Designing a three-helix binder against a DUF1902 domain

The target is a DUF1902 domain-containing protein from Burkholderiales, and the binder is a minibinder of 83 residues folded as three helices. Every outcome and every contact below comes out of a computer model; none has been measured.

The target sequence is: MYRVGFPGWKLAAKLGVPVRLRVYIAQDLESNVYVAQSPDLEGLVLEGQTLEEIKNEALSCSKILLEIALNKSAPETQTDFIWHTVQQASA

The site joins a loop stretch (Met1, Tyr2, Arg3, Phe6, Pro7, Gly8), a helix (Lys10, Leu11, Ala12, Lys14, Leu15) and Val17 just beyond it. It is therefore a greasy surface with aromatic rings at one end and positive charges around it. The binder meets it mainly with helices 1 and 2, while helix 3 adds a few contacts.

The starting binder sequence is: SEEEELFDNRIALGIAVGRYIARVEKAPDPDLEEIADILEDVNETIEELEEAMEETDDEDFYEIYLNMLKMMLAFRKFLKKYQ

Backbone model:
């Protein structure tokens, strides 16, 4: 597998190498929403009300972004969801 | 780790490049449009690797990027035979 965002990832994908990307999910405790973003795929920034919603939106959006980046159908993709613990400050 | 991921990336790319070269050499009528498209991505990858090599201060990352750059230069030379 080839990490999305590393040098050569588009070439690897076009040559048939499955790709992988990280999606960080954190809960914003002031607004009580989930936020997803990816260090590997520029432009993946989403908000959702539930974990299921944000996961599904991240998968759908990443597929679209990959297709734009590659100008072709998205390759076989592994998405690694990484949970952030956000400090819950009542102040 | 990122070093292990970069090393794995190099291995995966090397296998894919080798398979592609073999496929093109065996083909009686290679897809010249595809080769030109791949060549464009190779040139982009060379630029990305050169930038990564300038930005890193980690000797292990630098060596992996350099090995990938050498592979890309050889692959580019192969692909240019079909221009």

In the starting model, the binder's Leu13, Ala16, Ile38 and Val42 cover the target's Leu11, Ala12 and Leu15. Its Glu5, Asp37, Asp41 and Glu44 pair with the target's Arg3, Lys14 and Lys10. Each candidate below changes two residues of the running best.

1. What is the predicted binding outcome of L6A with E63R? An improvement, so both mutations carry forward. Residue 6, on helix 1, touches the target's Phe6 as leucine and still does as alanine. Residue 63, on helix 3, has no steady target contact before or after. Nearby, the binder's Asn9 and Tyr65 now also reach Phe6. Perhaps the smaller side chain leaves them room, but the pair was tried together, so neither mutation earns the credit alone.

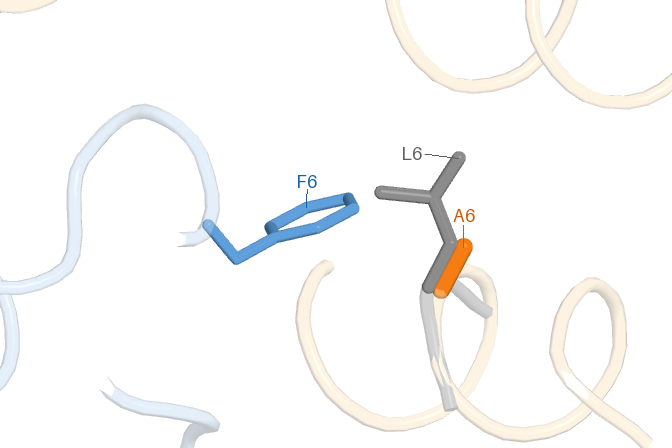
Close-up of L6A with the target's Phe6; the old side chain is gray, the new one orange and the target's residues blue. Here and below, any dashes link polar atoms that lie close in one sampled model; the description keeps to bonds found in a majority of the models.

2. What happens to predicted binding if we go with N43D and M68F? Nothing really; it is roughly unchanged, and the running best stays. On helix 3, Met68 rests against the target's Phe6, and phenylalanine there touches Tyr2 as well. Residue 43, on helix 2, has no steady contact in either form. The binder's Tyr65 loses its contact with Pro7, which may offset the added aromatic contact.

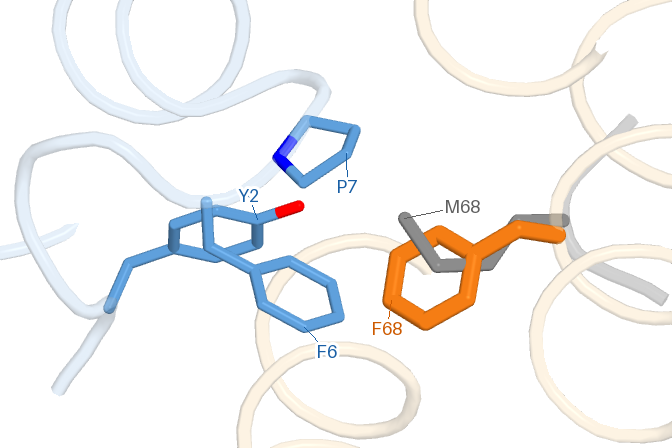
Close-up of M68F with the target's Tyr2, Phe6 and Pro7.

3. Is predicted binding gained or reduced with L13R and E44H? Reduced, so the candidate is dropped. Leu13, in the middle of helix 1, covers the target's Leu11 and Ala12. Arginine leaves both, turning to Tyr2 and hydrogen-bonding to it and to the backbone of Pro7. On helix 2, Glu44 has a salt bridge to Lys10 that histidine does not replace. Losing greasy cover and a charge pair probably hurts, though the two losses can't be separated.

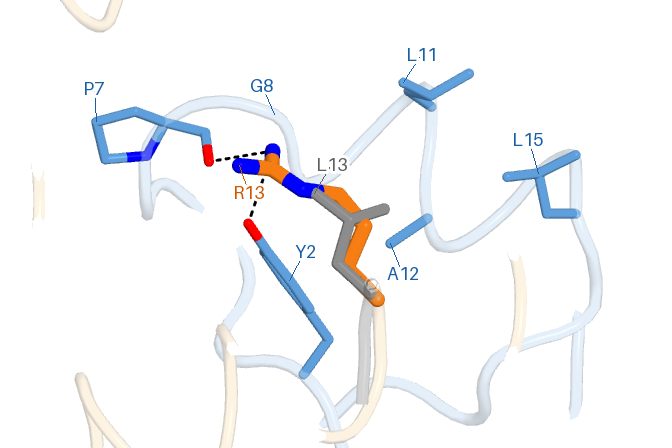
Close-up of L13R with the target's Tyr2, Pro7, Gly8, Leu11, Ala12 and Leu15.

4. Would A16Q and F75A leave the binder binding the target any differently from the running best? No, essentially no differently, according to the model; neither is kept. Ala16 on helix 1 sits against the target's Leu15, and the longer glutamine also reaches Val17. Phe75 on helix 3 has only a marginal contact with Leu15, which alanine gives up. The extra reach is made by a polar side chain against a greasy residue, which may be why it brings no visible benefit.

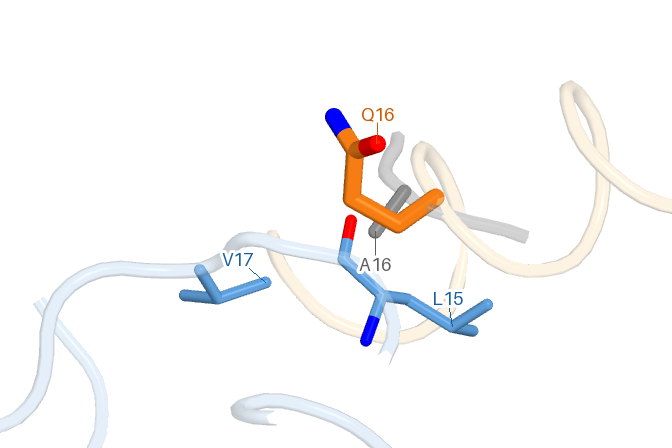
Close-up of A16Q with the target's Leu15 and Val17.

5. Which direction does the predicted affinity for the target move with L13K and L49F? Nowhere; it stays put, and the running best stands. Lysine at 13 gives up the target's Leu11 but keeps Ala12, and adds hydrogen bonds to Tyr2 and to the backbone of Gly8. On helix 2, residue 49 touches Pro7 as leucine, and Phe6 too as phenylalanine. The new contacts may make up for the lost ones, but the pair can't show which mutation does what.

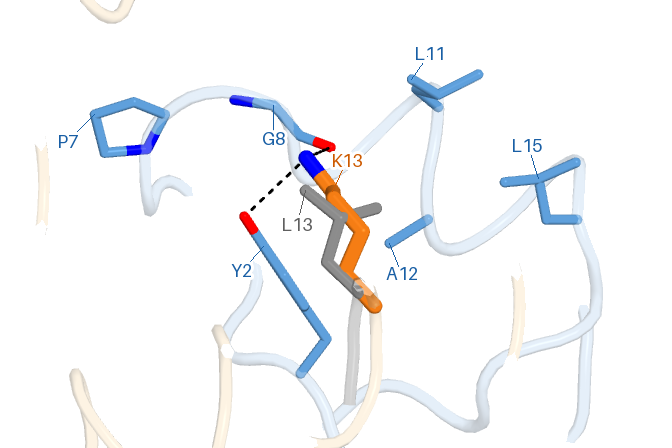
Close-up of L13K with the target's Tyr2, Pro7, Gly8, Leu11, Ala12 and Leu15.

6. What is the predicted binding outcome of E5I and F75Y? No meaningful shift, so neither is adopted. Glu5, near the start of helix 1, forms salt bridges with the target's Arg3 and Arg20. Isoleucine has no charge and only rests against Arg3. The binder's Glu2 now pairs with Arg3, which may cover for the loss. Tyrosine at 75 makes no steady contact, where phenylalanine had only a marginal one.

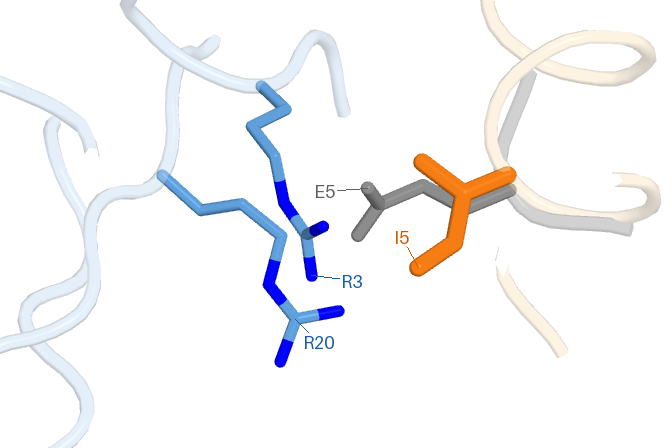
Close-up of E5I with the target's Arg3 and Arg20.

7. What happens to binding, as modelled, if we go with A16S and D37N? It holds about level, and the running best is kept. Serine at 16 is nearly as small as alanine and still touches the target's Leu15. On helix 2, Asp37 is only marginally in contact with Lys14 here, and asparagine, which has no charge, loses even that. With so little contact changed, a flat result is unsurprising.

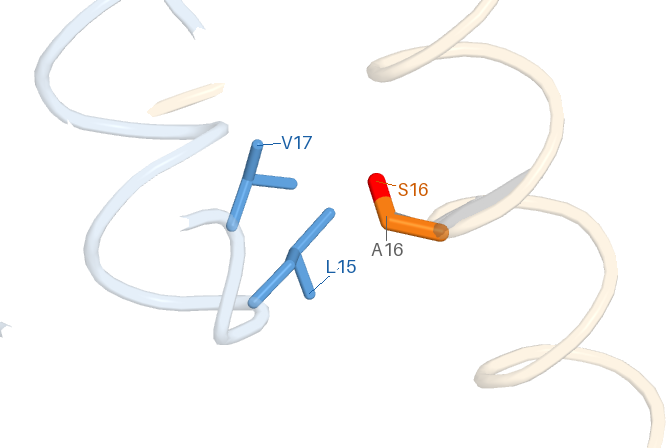
Close-up of A16S with the target's Leu15 and Val17.

8. Is predicted binding gained or reduced with D41E and T45N? Neither; it is unchanged, and the candidate is set aside. Both residues lie on helix 2. Glutamate at 41 keeps the negative charge and the salt bridge to the target's Lys14, and its longer chain also touches Lys10. Asparagine at 45 stays against Gly8 and adds a hydrogen bond to its backbone. The contacts look slightly richer, and they don't explain why no gain follows.

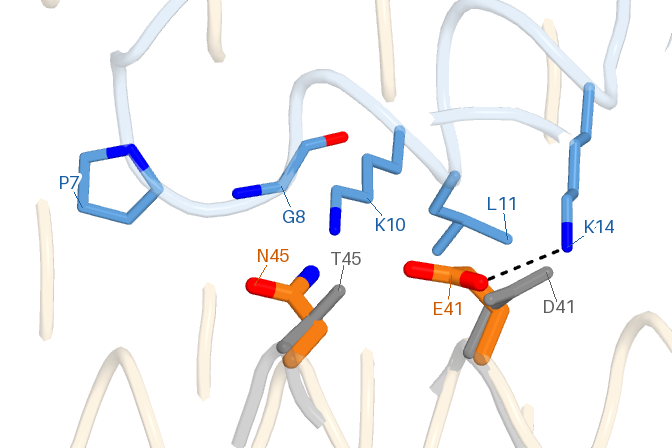
Close-up of D41E and T45N with the target's Pro7, Gly8, Lys10, Leu11 and Lys14.

9. Would A12L and D41A leave the binder binding the target any differently from the running best? Yes, more strongly, by prediction, and both mutations carry forward. On helix 1, Ala12 only grazes the target's Met1, Tyr2 and Val17, whereas leucine rests firmly on all three. Alanine at 41 keeps Leu11 but gives up Lys14 and its salt bridge, while the binder's Asp37 moves into contact with that lysine. The added greasy contact at 12 is a likely source of the gain, though the pair doesn't prove it.

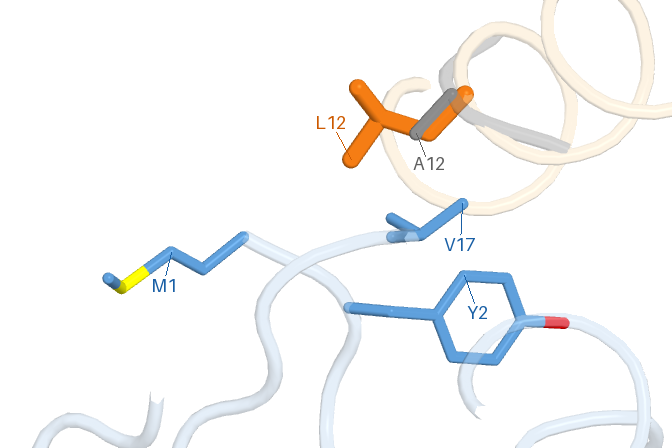
Close-up of A12L with the target's Met1, Tyr2 and Val17.

10. Which direction does the predicted affinity move with E5K and I38T? Downward, so the running best stays. Lysine at 5 puts a positive charge near the target's Arg3, and both the salt bridge and the contact vanish, although the binder's Glu2 picks up a pairing there. On helix 2, Ile38 sits against Lys14 and Leu15, while the smaller, more polar threonine has only faint contact with Leu11 and Leu15. Either change could plausibly hurt, and the pair leaves the blame shared.

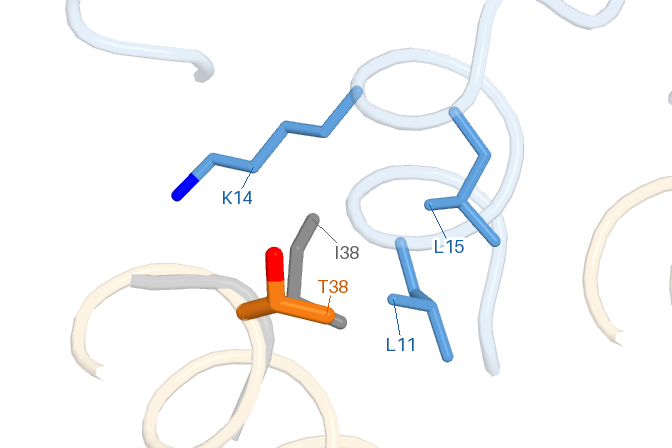
Close-up of I38T with the target's Leu11, Lys14 and Leu15.

11. What is the predicted binding outcome of A41G and T45A? No real change, and neither is kept. Both mutations trim helix 2. Glycine at 41 leaves only a faint touch on the target's Leu11 and Lys14, and alanine at 45 does the same with Gly8 and Leu11. Meanwhile the binder's Asp37 forms a salt bridge with the target's Lys72, which may compensate.

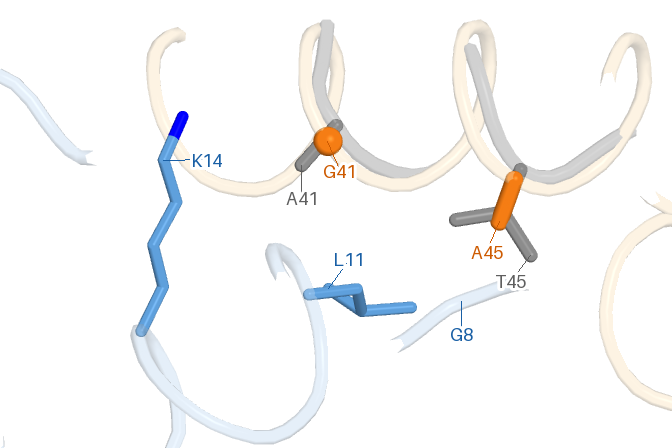
Close-up of A41G and T45A with the target's Gly8, Leu11 and Lys14.

12. What happens to predicted binding if we go with L49K and M68F? It gets much weaker, and the candidate is rejected. Lysine at 49 still touches the target's Pro7, and phenylalanine at 68 still touches Phe6, so the contact list doesn't account for so large a drop. M68F came out level in an earlier pair, on a slightly different background. Suspicion therefore falls on placing a charged lysine where leucine met a greasy patch, but that remains an inference.

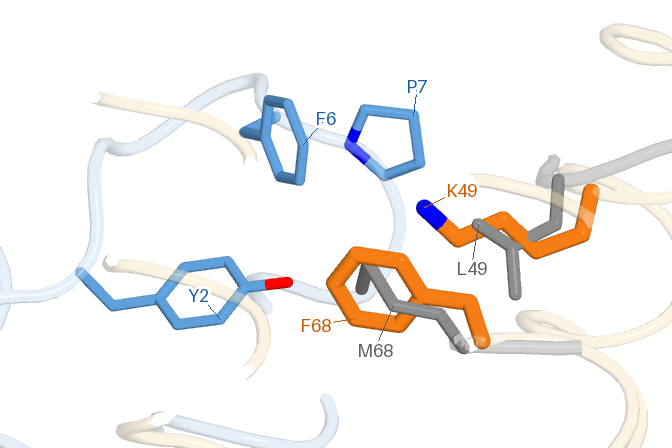
Close-up of M68F and L49K with the target's Tyr2, Phe6 and Pro7.

13. Is binding gained or reduced, in the model's view, with V17L and M72H? Neither, so the running best is unchanged. The binder's Val17 on helix 1 only grazes the target's Leu15, and leucine merely adds a faint touch on Leu11. On helix 3, Met72 rests against Leu11, but histidine hardly reaches it. These are edge contacts, which may be why the changes matter little.

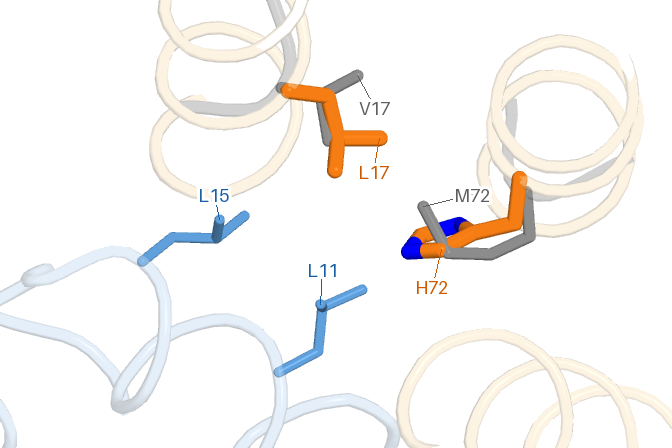
Close-up of V17L and M72H with the target's Leu11 and Leu15.

14. Would V42L and M68Y leave the binder binding the target any differently from the running best? Yes, more weakly, by prediction, so neither is taken up. Leucine at 42, on helix 2, still covers the target's Leu11. Tyrosine at 68 keeps Phe6 and gains a hydrogen bond to Tyr2. On contacts alone this should look no worse, so the loss goes unexplained.

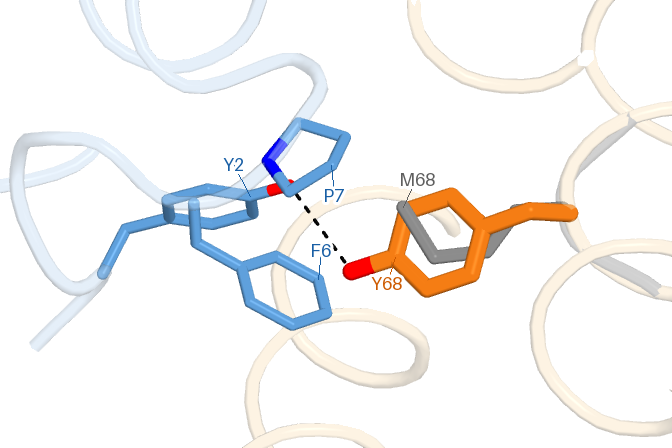
Close-up of M68Y with the target's Tyr2, Phe6 and Pro7.

15. Which direction does the predicted affinity for the target move with L13I and I38V? It stays where it is, and the running best stands. Isoleucine at 13 keeps the target's Leu11 and Ala12 and also touches Tyr2 and Gly8. Valine at 38 keeps Leu15 but loses Lys14. Both swaps preserve greasy character, which probably explains the level result.

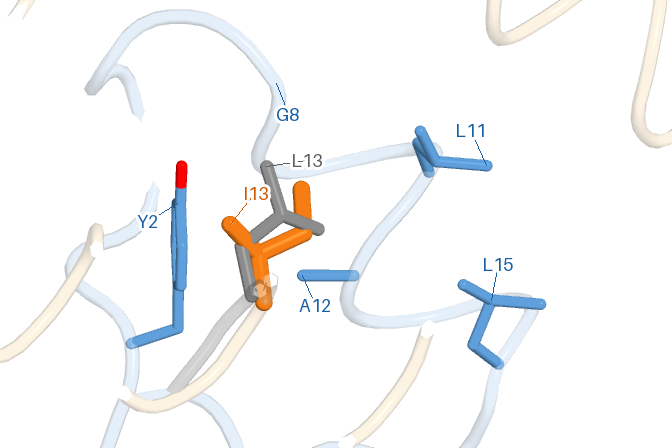
Close-up of L13I with the target's Tyr2, Gly8, Leu11, Ala12 and Leu15.

16. What is the predicted binding outcome of V42T and E47A? No meaningful shift, and neither is adopted. Threonine at 42 is close to valine in size but more polar, and its contact with the target's Leu11 becomes faint. Residue 47, also on helix 2, has no steady target contact in either form. The weakened contact seems to cost little in this pairing.

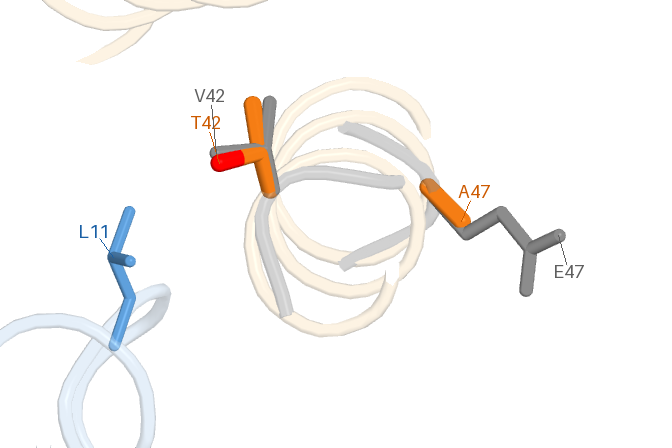
Close-up of V42T and E47A with the target's Leu11.

The best candidate is therefore the starting design with L6A, E63R, A12L and D41A, and it is predicted to bind better than the start. Its sequence is: SEEEEAFDNRILLGIAVGRYIARVEKAPDPDLEEIADILEAVNETIEELEEAMEETDDEDFYRIYLNMLKMMLAFRKFLKKYQ

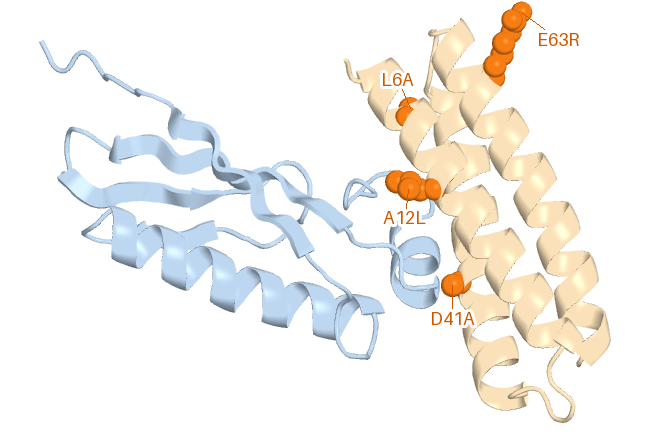
The whole final complex, with the target in pale blue, the binder in pale orange and the side chains that differ from the start as orange spheres.

What does this target want from a binder? The predictions favor a greasy core on helices 1 and 2. Leucine at 12 suits Met1, Tyr2 and Val17 of the target, and arrived with a gain. Leucine or isoleucine at 13 suits Leu11 and Ala12; lysine there held level in one pair, while arginine was in a losing one. Isoleucine or valine at 38 suits Leu15, and threonine is doubtful. At 49, facing Pro7, leucine or phenylalanine is safer than lysine, which appeared in the steepest loss.

Small side chains serve well at 6, beside Phe6, and at 16, beside Leu15. Around the rim, acidic residues match the target's Arg3 and Lys14, but no single pairing looks essential: isoleucine at 5 and alanine at 41 both appeared in candidates that held or gained. Lysine at 5, facing Arg3, is best avoided. Since every candidate changed two residues at once, these remain leanings to be tested one mutation at a time.